# Tuning a minibinder against a Microvirga TerB family protein

The target is a TerB family tellurite resistance protein from Microvirga, or possibly one domain of it.

Target sequence: MTRHADGGPEEGDKMVRQKLQYFVGNVTEKKFISASDVKLLQCHVLEGGVFNRHEAEALLALDRSVDADESWAPVYSSLIVNFVVRRTLPSGTVTADDALWLTSALDLAGPTETSINIAYAILDEAQHVDIAVLDFIMRCRQQARLQKLAA

Starting binder sequence: SYERLVRRALRTGDPRLVRELEREARRINRAQRFTGAMLNVVLDFVQDLILEPDDKLEDLFVELFEAYARGDRDAFQRILKAALKHAGKR

Computed backbone of the complex, before any changes:
């Protein structure tokens, strides 16, 4: 939903932050993100999507730390990609600052299938992408190759 | 034109030719004042193609290296994006 409620952008962001904090606390306590939780996040907690880095970082942290129903990965990925490509300025461009921020956060979990899919989705959606995203994809591919050789 | 050097190095895996190609990549990087990240992408791509040859990726890499050599940043990124999308489909 819109972040331009009667109280202005700051009141809408505060409301979403409180809902998100409650959501995070609940799924962290029970150590699982169920299909119902994913629907609640998508339809109510982040109805309008992710609007700032704080919200994105909360999702990135959940993906690192909490097991989830199979419906989590595609919803989570879509929220992150939409934020980075459409909600940061200029729209359609992934700047050096945003690319370094995102790839640093994804590196904390290591090269997961979901993280690689996020990077490829950014390539598909954005008109211009900083080299750091492309470098991340290259590093993930090399790491997967080294794991194959070690096995 | 670097096409002959690139194709011979990638198709043979000859250490002498690979070292020559990598030396040229580093010389180009310094001459064009490109970033370390751009150099790393080029060097990593060479290793990827030696280990897992692919005719379409080889063609794209020839174009990529020539864009790199002439300092064409826009072409470099467009070609790299196309190459990564092709590689992701394999």
């Amino acid at each position: 939903m819109t972040r331009h409620a009667d109280g202005g952008p700051e009141e809408g962001d505060k409301m979403v932050r409180q809902k998100l904090q409650y959501f995070v606390g609940n799924v962290t306590e029970k150590k699982f993100i169920s299909a119902s939780d994913v629907k609640l996040l998508q339809c109510h907690v982040l109805e309008g999507g992710v609007f700032n880095r704080h919200e994105a970082e909360a999702l990135l942290a959940l993906d690192r730390s909490v097991d989830a129903d199979e419906s989590w990965a595609p919803v989570y990925s879509s929220l992150i990609v939409n934020f980075v490509v459409r909600r940061t300025l200029p729209s359609g461009t992934v700047t050096a600052d945003d690319a370094l921020w995102l790839t640093s956060a994804l590196d904390l979990a290591g090269p997961t299938e979901t993280s690689i899919n996020i990077a490829y989705a950014i390539l598909d959606e954005a008109q211009h992408v900083d080299i750091a995203v492309l470098d991340f994809i290259m590093r993930c591919r090399q790491q997967a190759r080294l794991q194959k050789l070690a096995a | 034109s670097y096409e002959r050097l690139v194709r011979r190095a990638l198709r043979t895996g000859d250490p002498r030719l690979v070292r020559e190609l990598e030396r040229e990549a580093r010389r180009i990087n310094r001459a064009q004042r490109f970033t370390g990240a751009m150099l790393n992408v080029v060097l990593d791509f060479v290793q990827d193609l030696i280990l897992e040859p692919d005719d379409k990726l080889e063609d794209l890499f020839v174009e990529l290296f020539e864009a790199y050599a002439r300092g064409d940043r826009d072409a470099f990124q467009r070609i790299l994006k196309a190459a990564l999308k092709h590689a992701g489909k394999r």

Every structure and every effect on binding described here is computed, not measured.

## Helix 5 and the binder's loops

Problem: What happens when Q77H and G88Y together add two rings to the binder's helix 5?

Solution: Predicted affinity stays about the same. Gln77 only grazes target Val129, Asp130 and Ile131, and Gly88 hardly reaches target Tyr120 and Arg141. In the variant, His77 rests against Ile131, while Tyr88 lies on Tyr120 and hydrogen-bonds to target Asn117. These contacts bring no net benefit, so the starting design remains the baseline, the best design so far on which each variant is built.

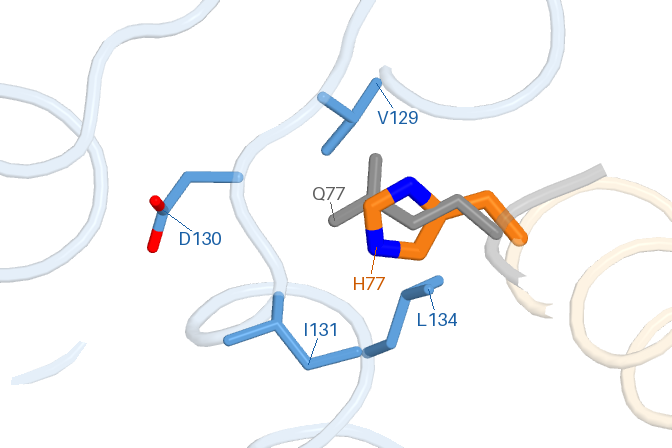
Q77H near target Val129, Asp130, Ile131 and Leu134, with the old side chain gray, the new one orange and target residues blue. The close-ups each come from a single predicted structure, whose polar contacts are dashed; only those that persist from model to model count as bonds in the text.

Problem: How does the design respond when L80A shortens a hydrophobic side chain in helix 5?

Solution: The modelled interaction gets stronger, and L80A joins the baseline. Leu80 sits against target Leu134, which Ala80 scarcely reaches. Elsewhere, however, binder Ala37 now meets target Ile131, binder Val41 meets Leu134, and binder Gln77 hydrogen-bonds to the backbone of target Val129. The smaller residue may let its neighbours settle closer to the target.

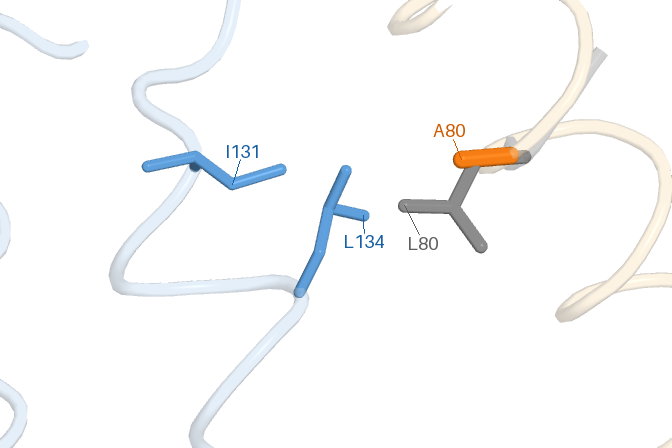
L80A beside target Ile131 and Leu134.

Problem: What does E52L, an exchange of acid for hydrocarbon in the loop after helix 3, do?

Solution: Predicted affinity decreases, so Glu52 stays. The glutamate forms a salt bridge with target Arg145, whereas leucine finds no lasting partner. Binder Ala87 also loses its backbone hydrogen bond to target Arg141. Losing these polar links probably outweighs a new contact between binder Ala37 and target Asp135.

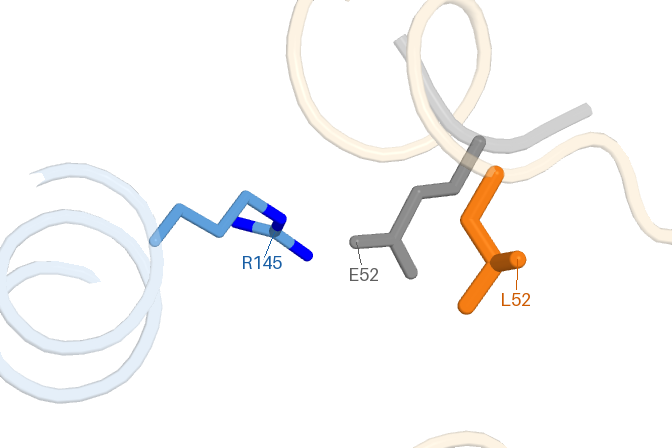
E52L shown with target Arg145.

Problem: T35W places a large aromatic side chain in the loop before helix 3. How does this variant fare?

Solution: The modelled interaction is essentially unchanged, and the mutation is set aside. Thr35 only brushes target Ile131, and tryptophan makes no consistent contact despite its size. Binder Gln77 loses its hydrogen bond to target Val129 with little apparent cost. Position 35 seems to lie at the margin of the interface.

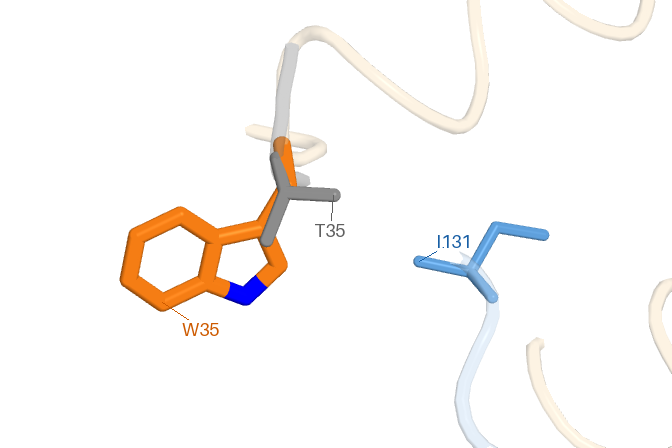
T35W shown with target Ile131.

## Helix 3 and the end of helix 5

Problem: What follows when V41K puts a positive charge on helix 3?

Solution: Predicted affinity decreases sharply, and the baseline keeps valine. Val41 nestles against target Ile131, Leu134 and Asp135. Lysine might seem a partner for that aspartate, but the variant yields no reliable bound arrangement, so its contacts cannot be read. A likely cause is the cost of burying a charge against two hydrophobic side chains.

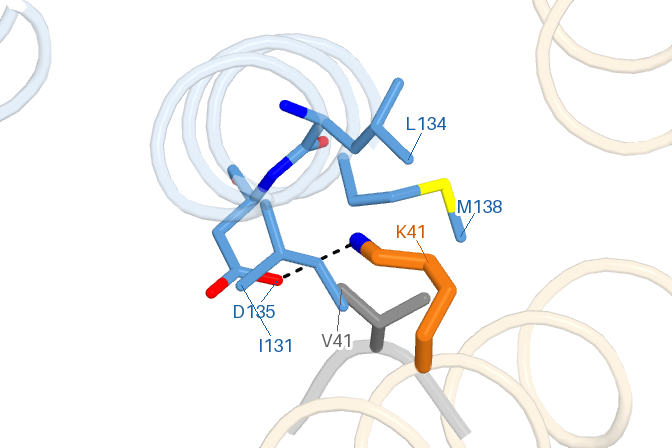
V41K with target Ile131, Leu134, Asp135 and Met138.

Problem: D48E lengthens an acidic side chain on helix 3 by one methylene group. What is the effect?

Solution: Predicted affinity increases, and D48E is carried forward. Asp48 already forms salt bridges with target Arg141 and Arg145. Glu48 keeps both and also lies against Arg145. The extra reach plausibly allows a closer fit while preserving the charge pairing.

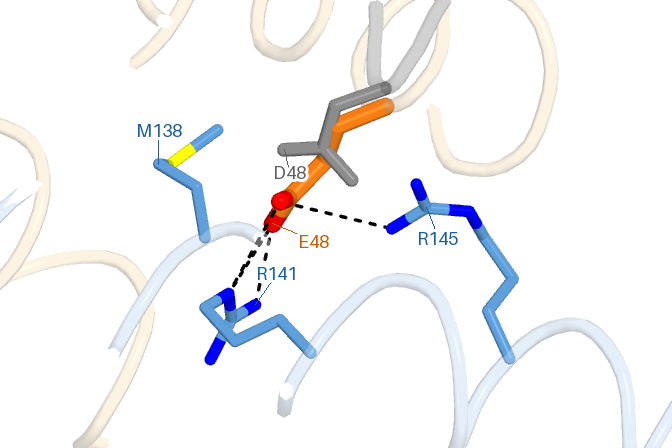
D48E with target Met138, Arg141 and Arg145.

Problem: How does adding a hydroxyl group near the end of helix 5, through A87S, affect the design?

Solution: The modelled interaction gets much weaker, so alanine is retained. Both Ala87 and Ser87 hydrogen-bond through their backbone to target Arg141, and the one contact lost is between binder Glu52 and target Arg145. The contacts do not explain so large a drop.

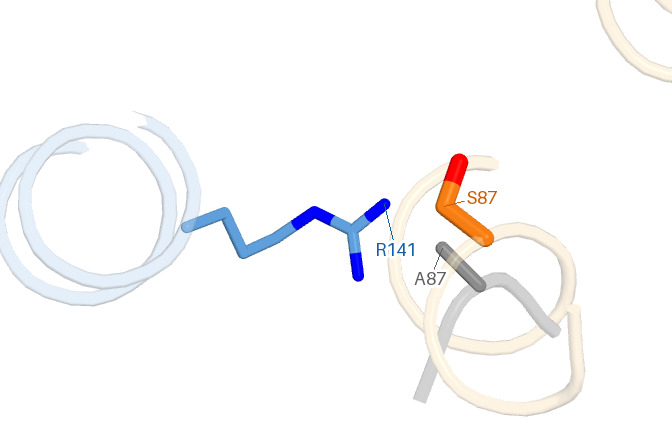
A87S next to target Arg141.

Problem: What if the same position takes a negative charge, with A87D?

Solution: Here too predicted affinity decreases greatly, and Ala87 stays. Asp87 keeps the backbone hydrogen bond to target Arg141 and adds both packing and a salt bridge with it. Binder Phe76 reaches target Ile131, and binder Arg90 no longer sits near the like charge of Arg141. All this looks favorable and leaves the result unexplained. Taken with serine, it suggests that position 87 prefers a small, nonpolar residue that favors a helix.

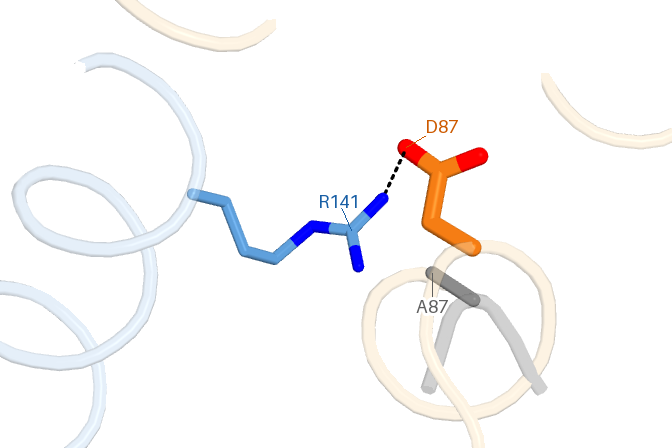
A87D next to target Arg141.

## The acidic positions of helix 3

Problem: What comes of lengthening another helix 3 aspartate, with D44E?

Solution: Predicted affinity holds roughly level, leaving the baseline as it is. Asp44 touches target Met138 and lies near the like charge of target Asp135. Glu44 keeps the Met138 contact, touches and hydrogen-bonds to target Gln142, and forms a salt bridge with target Arg145. Binder Asn40 also gains a hydrogen bond to Asp135. However, binder Glu48, Leu51 and Glu52 all lose their packing against Arg145, so gains and losses may cancel.

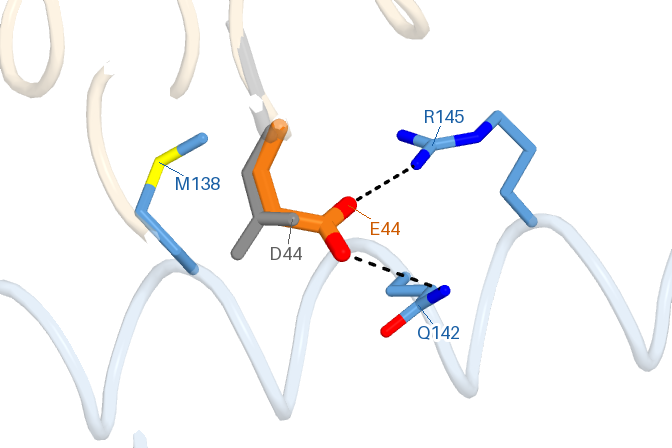
D44E with target Met138, Gln142 and Arg145.

Problem: E48I replaces a helix 3 glutamate with a branched hydrophobic residue. How does it compare?

Solution: The modelled interaction becomes far weaker, and Glu48 is kept. Glutamate pairs with both target Arg141 and Arg145, while isoleucine forms neither salt bridge and merely skims target Met138. This positively charged patch appears to need an acidic partner.

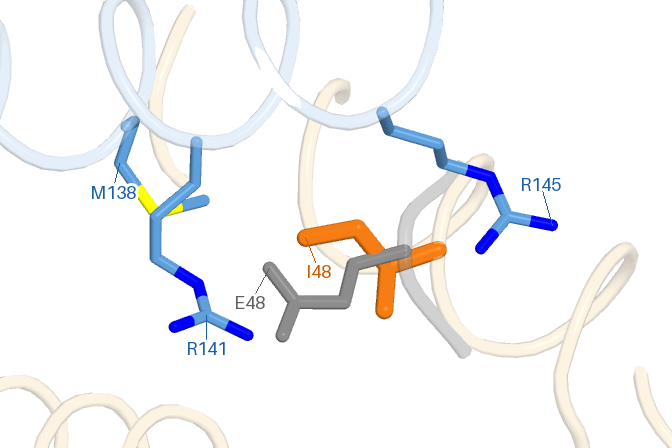
E48I with target Met138, Arg141 and Arg145.

## Along helix 5

Problem: What does Q77Y, a tyrosine in place of glutamine on helix 5, change?

Solution: There is little difference in predicted affinity, so Gln77 remains. Its hydrogen bond to the backbone of target Val129 gives way to a tyrosine ring resting on target Ile131. The polar and hydrophobic contacts seem to be of similar value here.

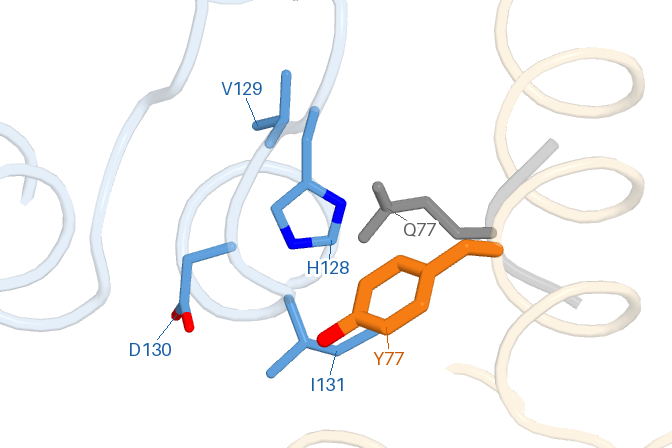
Q77Y near target His128, Val129, Asp130 and Ile131.

Problem: How does G88D, which adds an acid at the end of helix 5, turn out?

Solution: The modelled interaction is about as strong as before, and the mutation is not kept. Gly88 lies just within reach of target Tyr120 and Arg141. Asp88 leans on Tyr120 but forms no salt bridge with the arginine. Binder Phe76 gains contact with target Ile131 as binder Glu52 loses contact with target Arg145. As in the earlier Tyr88 variant, covering Tyr120 brings no evident advantage.

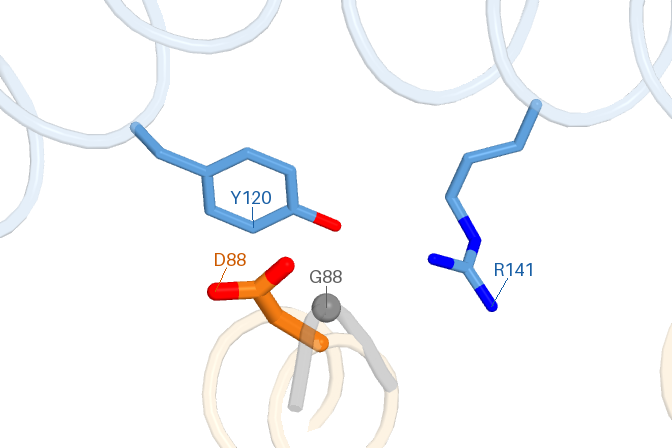
G88D beside target Tyr120 and Arg141.

Problem: What is the joint effect of L84F in helix 5 and R90T at the binder's C-terminus?

Solution: Predicted affinity decreases steeply, and neither mutation is adopted. Leu84 fits among target Leu123, Leu134, Ile137 and Met138, with a backbone hydrogen bond to target Tyr120. Phe84 touches all five, plus target Arg141, but loses that hydrogen bond. Thr90 removes a positive charge near Arg141 and has no stable contact of its own. The bulky ring may wedge the helices apart, although the effects of the two mutations cannot be separated.

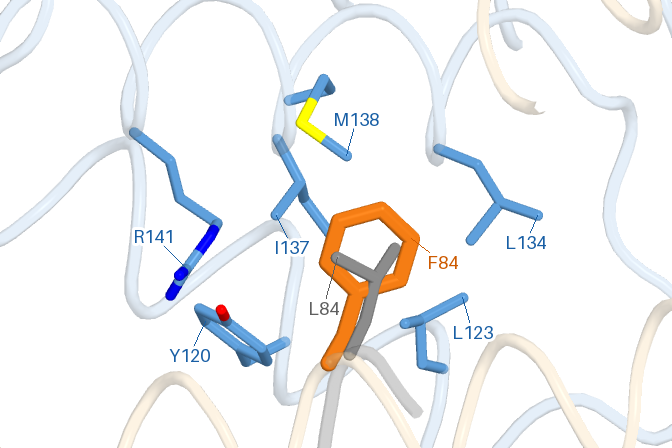
L84F among target Tyr120, Leu123, Leu134, Ile137, Met138 and Arg141.

## Helix 3 and its adjoining loop

Problem: How does a variant combining E48Q in helix 3 with E52Y in the following loop behave?

Solution: The modelled interaction gets much weaker, so both glutamates stay. In the baseline, Glu48 bridges target Arg141 and Arg145, and Glu52 rests against Arg145. The variant cannot be placed on the target with confidence. Removing both negative charges is a plausible cause, in line with E48I and E52L, but the share of each mutation is unknown.

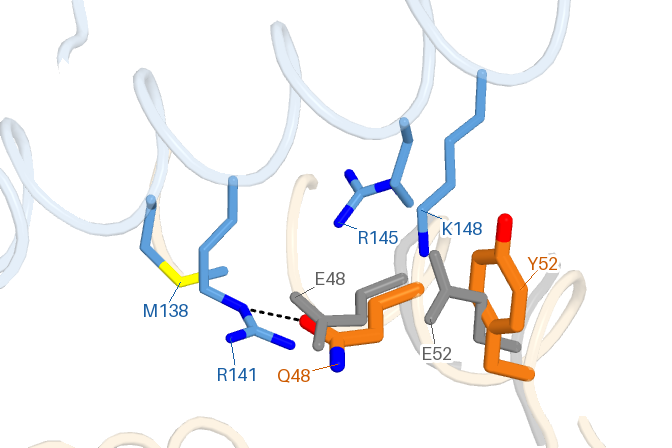
E48Q and E52Y with target Met138, Arg141, Arg145 and Lys148.

Problem: M38H and V41I alter neighbouring turns of helix 3. What do they do together?

Solution: Predicted affinity increases, and both mutations enter the baseline. His38 contacts target Ile131, just as Met38 does. Val41 at this stage touches target Ile131 and Asp135, while Ile41 also reaches target Leu134 and Met138. Fuller coverage of this hydrophobic patch could explain the gain, though neither mutation is tested alone.

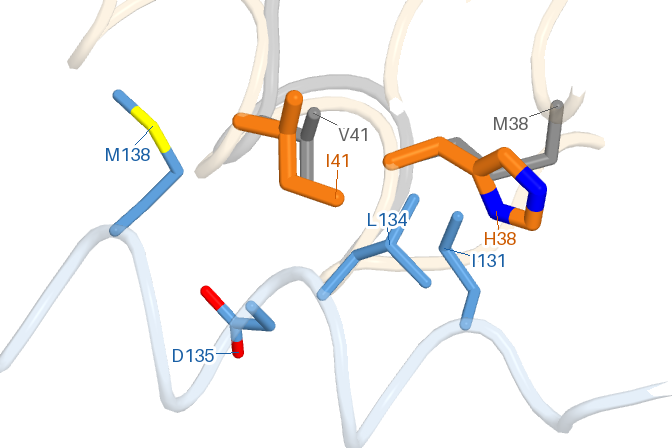
V41I and M38H with target Ile131, Leu134, Asp135 and Met138.

Problem: What happens when I41E introduces a negative charge at this point on helix 3?

Solution: A large decrease in predicted affinity follows, and Ile41 is retained. Glu41 still touches target Ile131, Leu134 and Met138, but brings its charge close to target Asp135. Binder Ala37 loses contact with Asp135, and binder Glu48 loses its packing against target Arg145. New contacts from binder Gln77, Lys81 and Lys85 do not compensate. Since lysine also fares badly here, the patch probably disfavors buried charge of either sign.

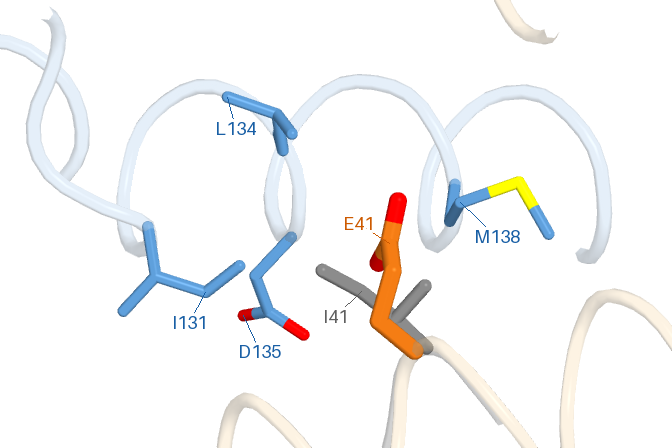
I41E with target Ile131, Leu134, Asp135 and Met138.

Problem: D44G removes a helix 3 side chain altogether. What is the result?

Solution: The modelled interaction gets stronger, and D44G is kept. Asp44 rests on target Met138 near the like charge of target Asp135, whereas Gly44 has only glancing contact with Met138 and target Gln142. Binder Asn40 now hydrogen-bonds to both Asp135 and Gln142, and binder Gln77 reaches target Leu134. In exchange, binder Ile41 and Leu84 lose their packing against Met138, as does binder Glu48 against target Arg145. Shedding both charge and bulk, which D44E does not do, may ease repulsion and leave room for Asn40.

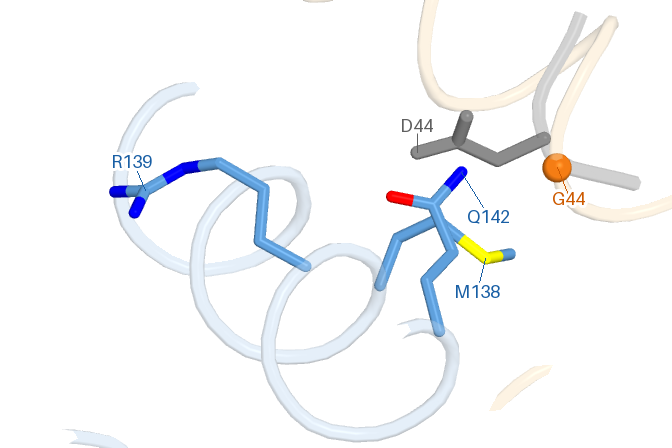
D44G near target Met138, Arg139 and Gln142.

## The interface as a whole

The best design overall carries M38H, V41I, D44G, D48E and L80A. Its predicted affinity is far higher than that of the starting design, and its interface is modelled with confidence.

Final binder sequence: SYERLVRRALRTGDPRLVRELEREARRINRAQRFTGAHLNIVLGFVQELILEPDDKLEDLFVELFEAYARGDRDAFQRIAKAALKHAGKR

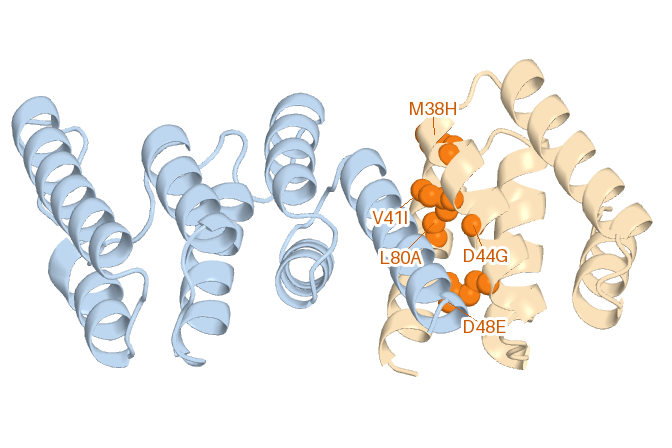
The whole final complex, with the target pale blue, the binder pale orange and side chains that differ from the start as orange spheres.

The predictions favor a binder that covers the target's hydrophobic patch around Ile131, Leu134, Ile137 and Met138 with well-sized side chains. Binder Ala37, Ile41, Phe45, Phe76 and Leu84 do this, with His38 alongside. Position 41 suits a branched hydrophobic residue, and leucine is the safer choice at 84. Small residues are favored at 44 and 80, where they seem to let neighbours make contacts.

Around that patch, the predictions favor complementary polar groups. Binder position 48 needs an acid, preferably glutamate, to pair with target Arg141 and Arg145, and glutamate is preferred to leucine at 52. Binder Lys85 pairs with target Asp124, binder Asn40 hydrogen-bonds to target Asp135 and Gln142, and the binder backbone at 84 and 87 holds target Tyr120 and Arg141.

Binder positions 35, 77 and 88 accept the larger residues tried, without predicted gain. The changes to avoid are a charge at 41, loss of the acid at 48, and serine or aspartate in place of Ala87.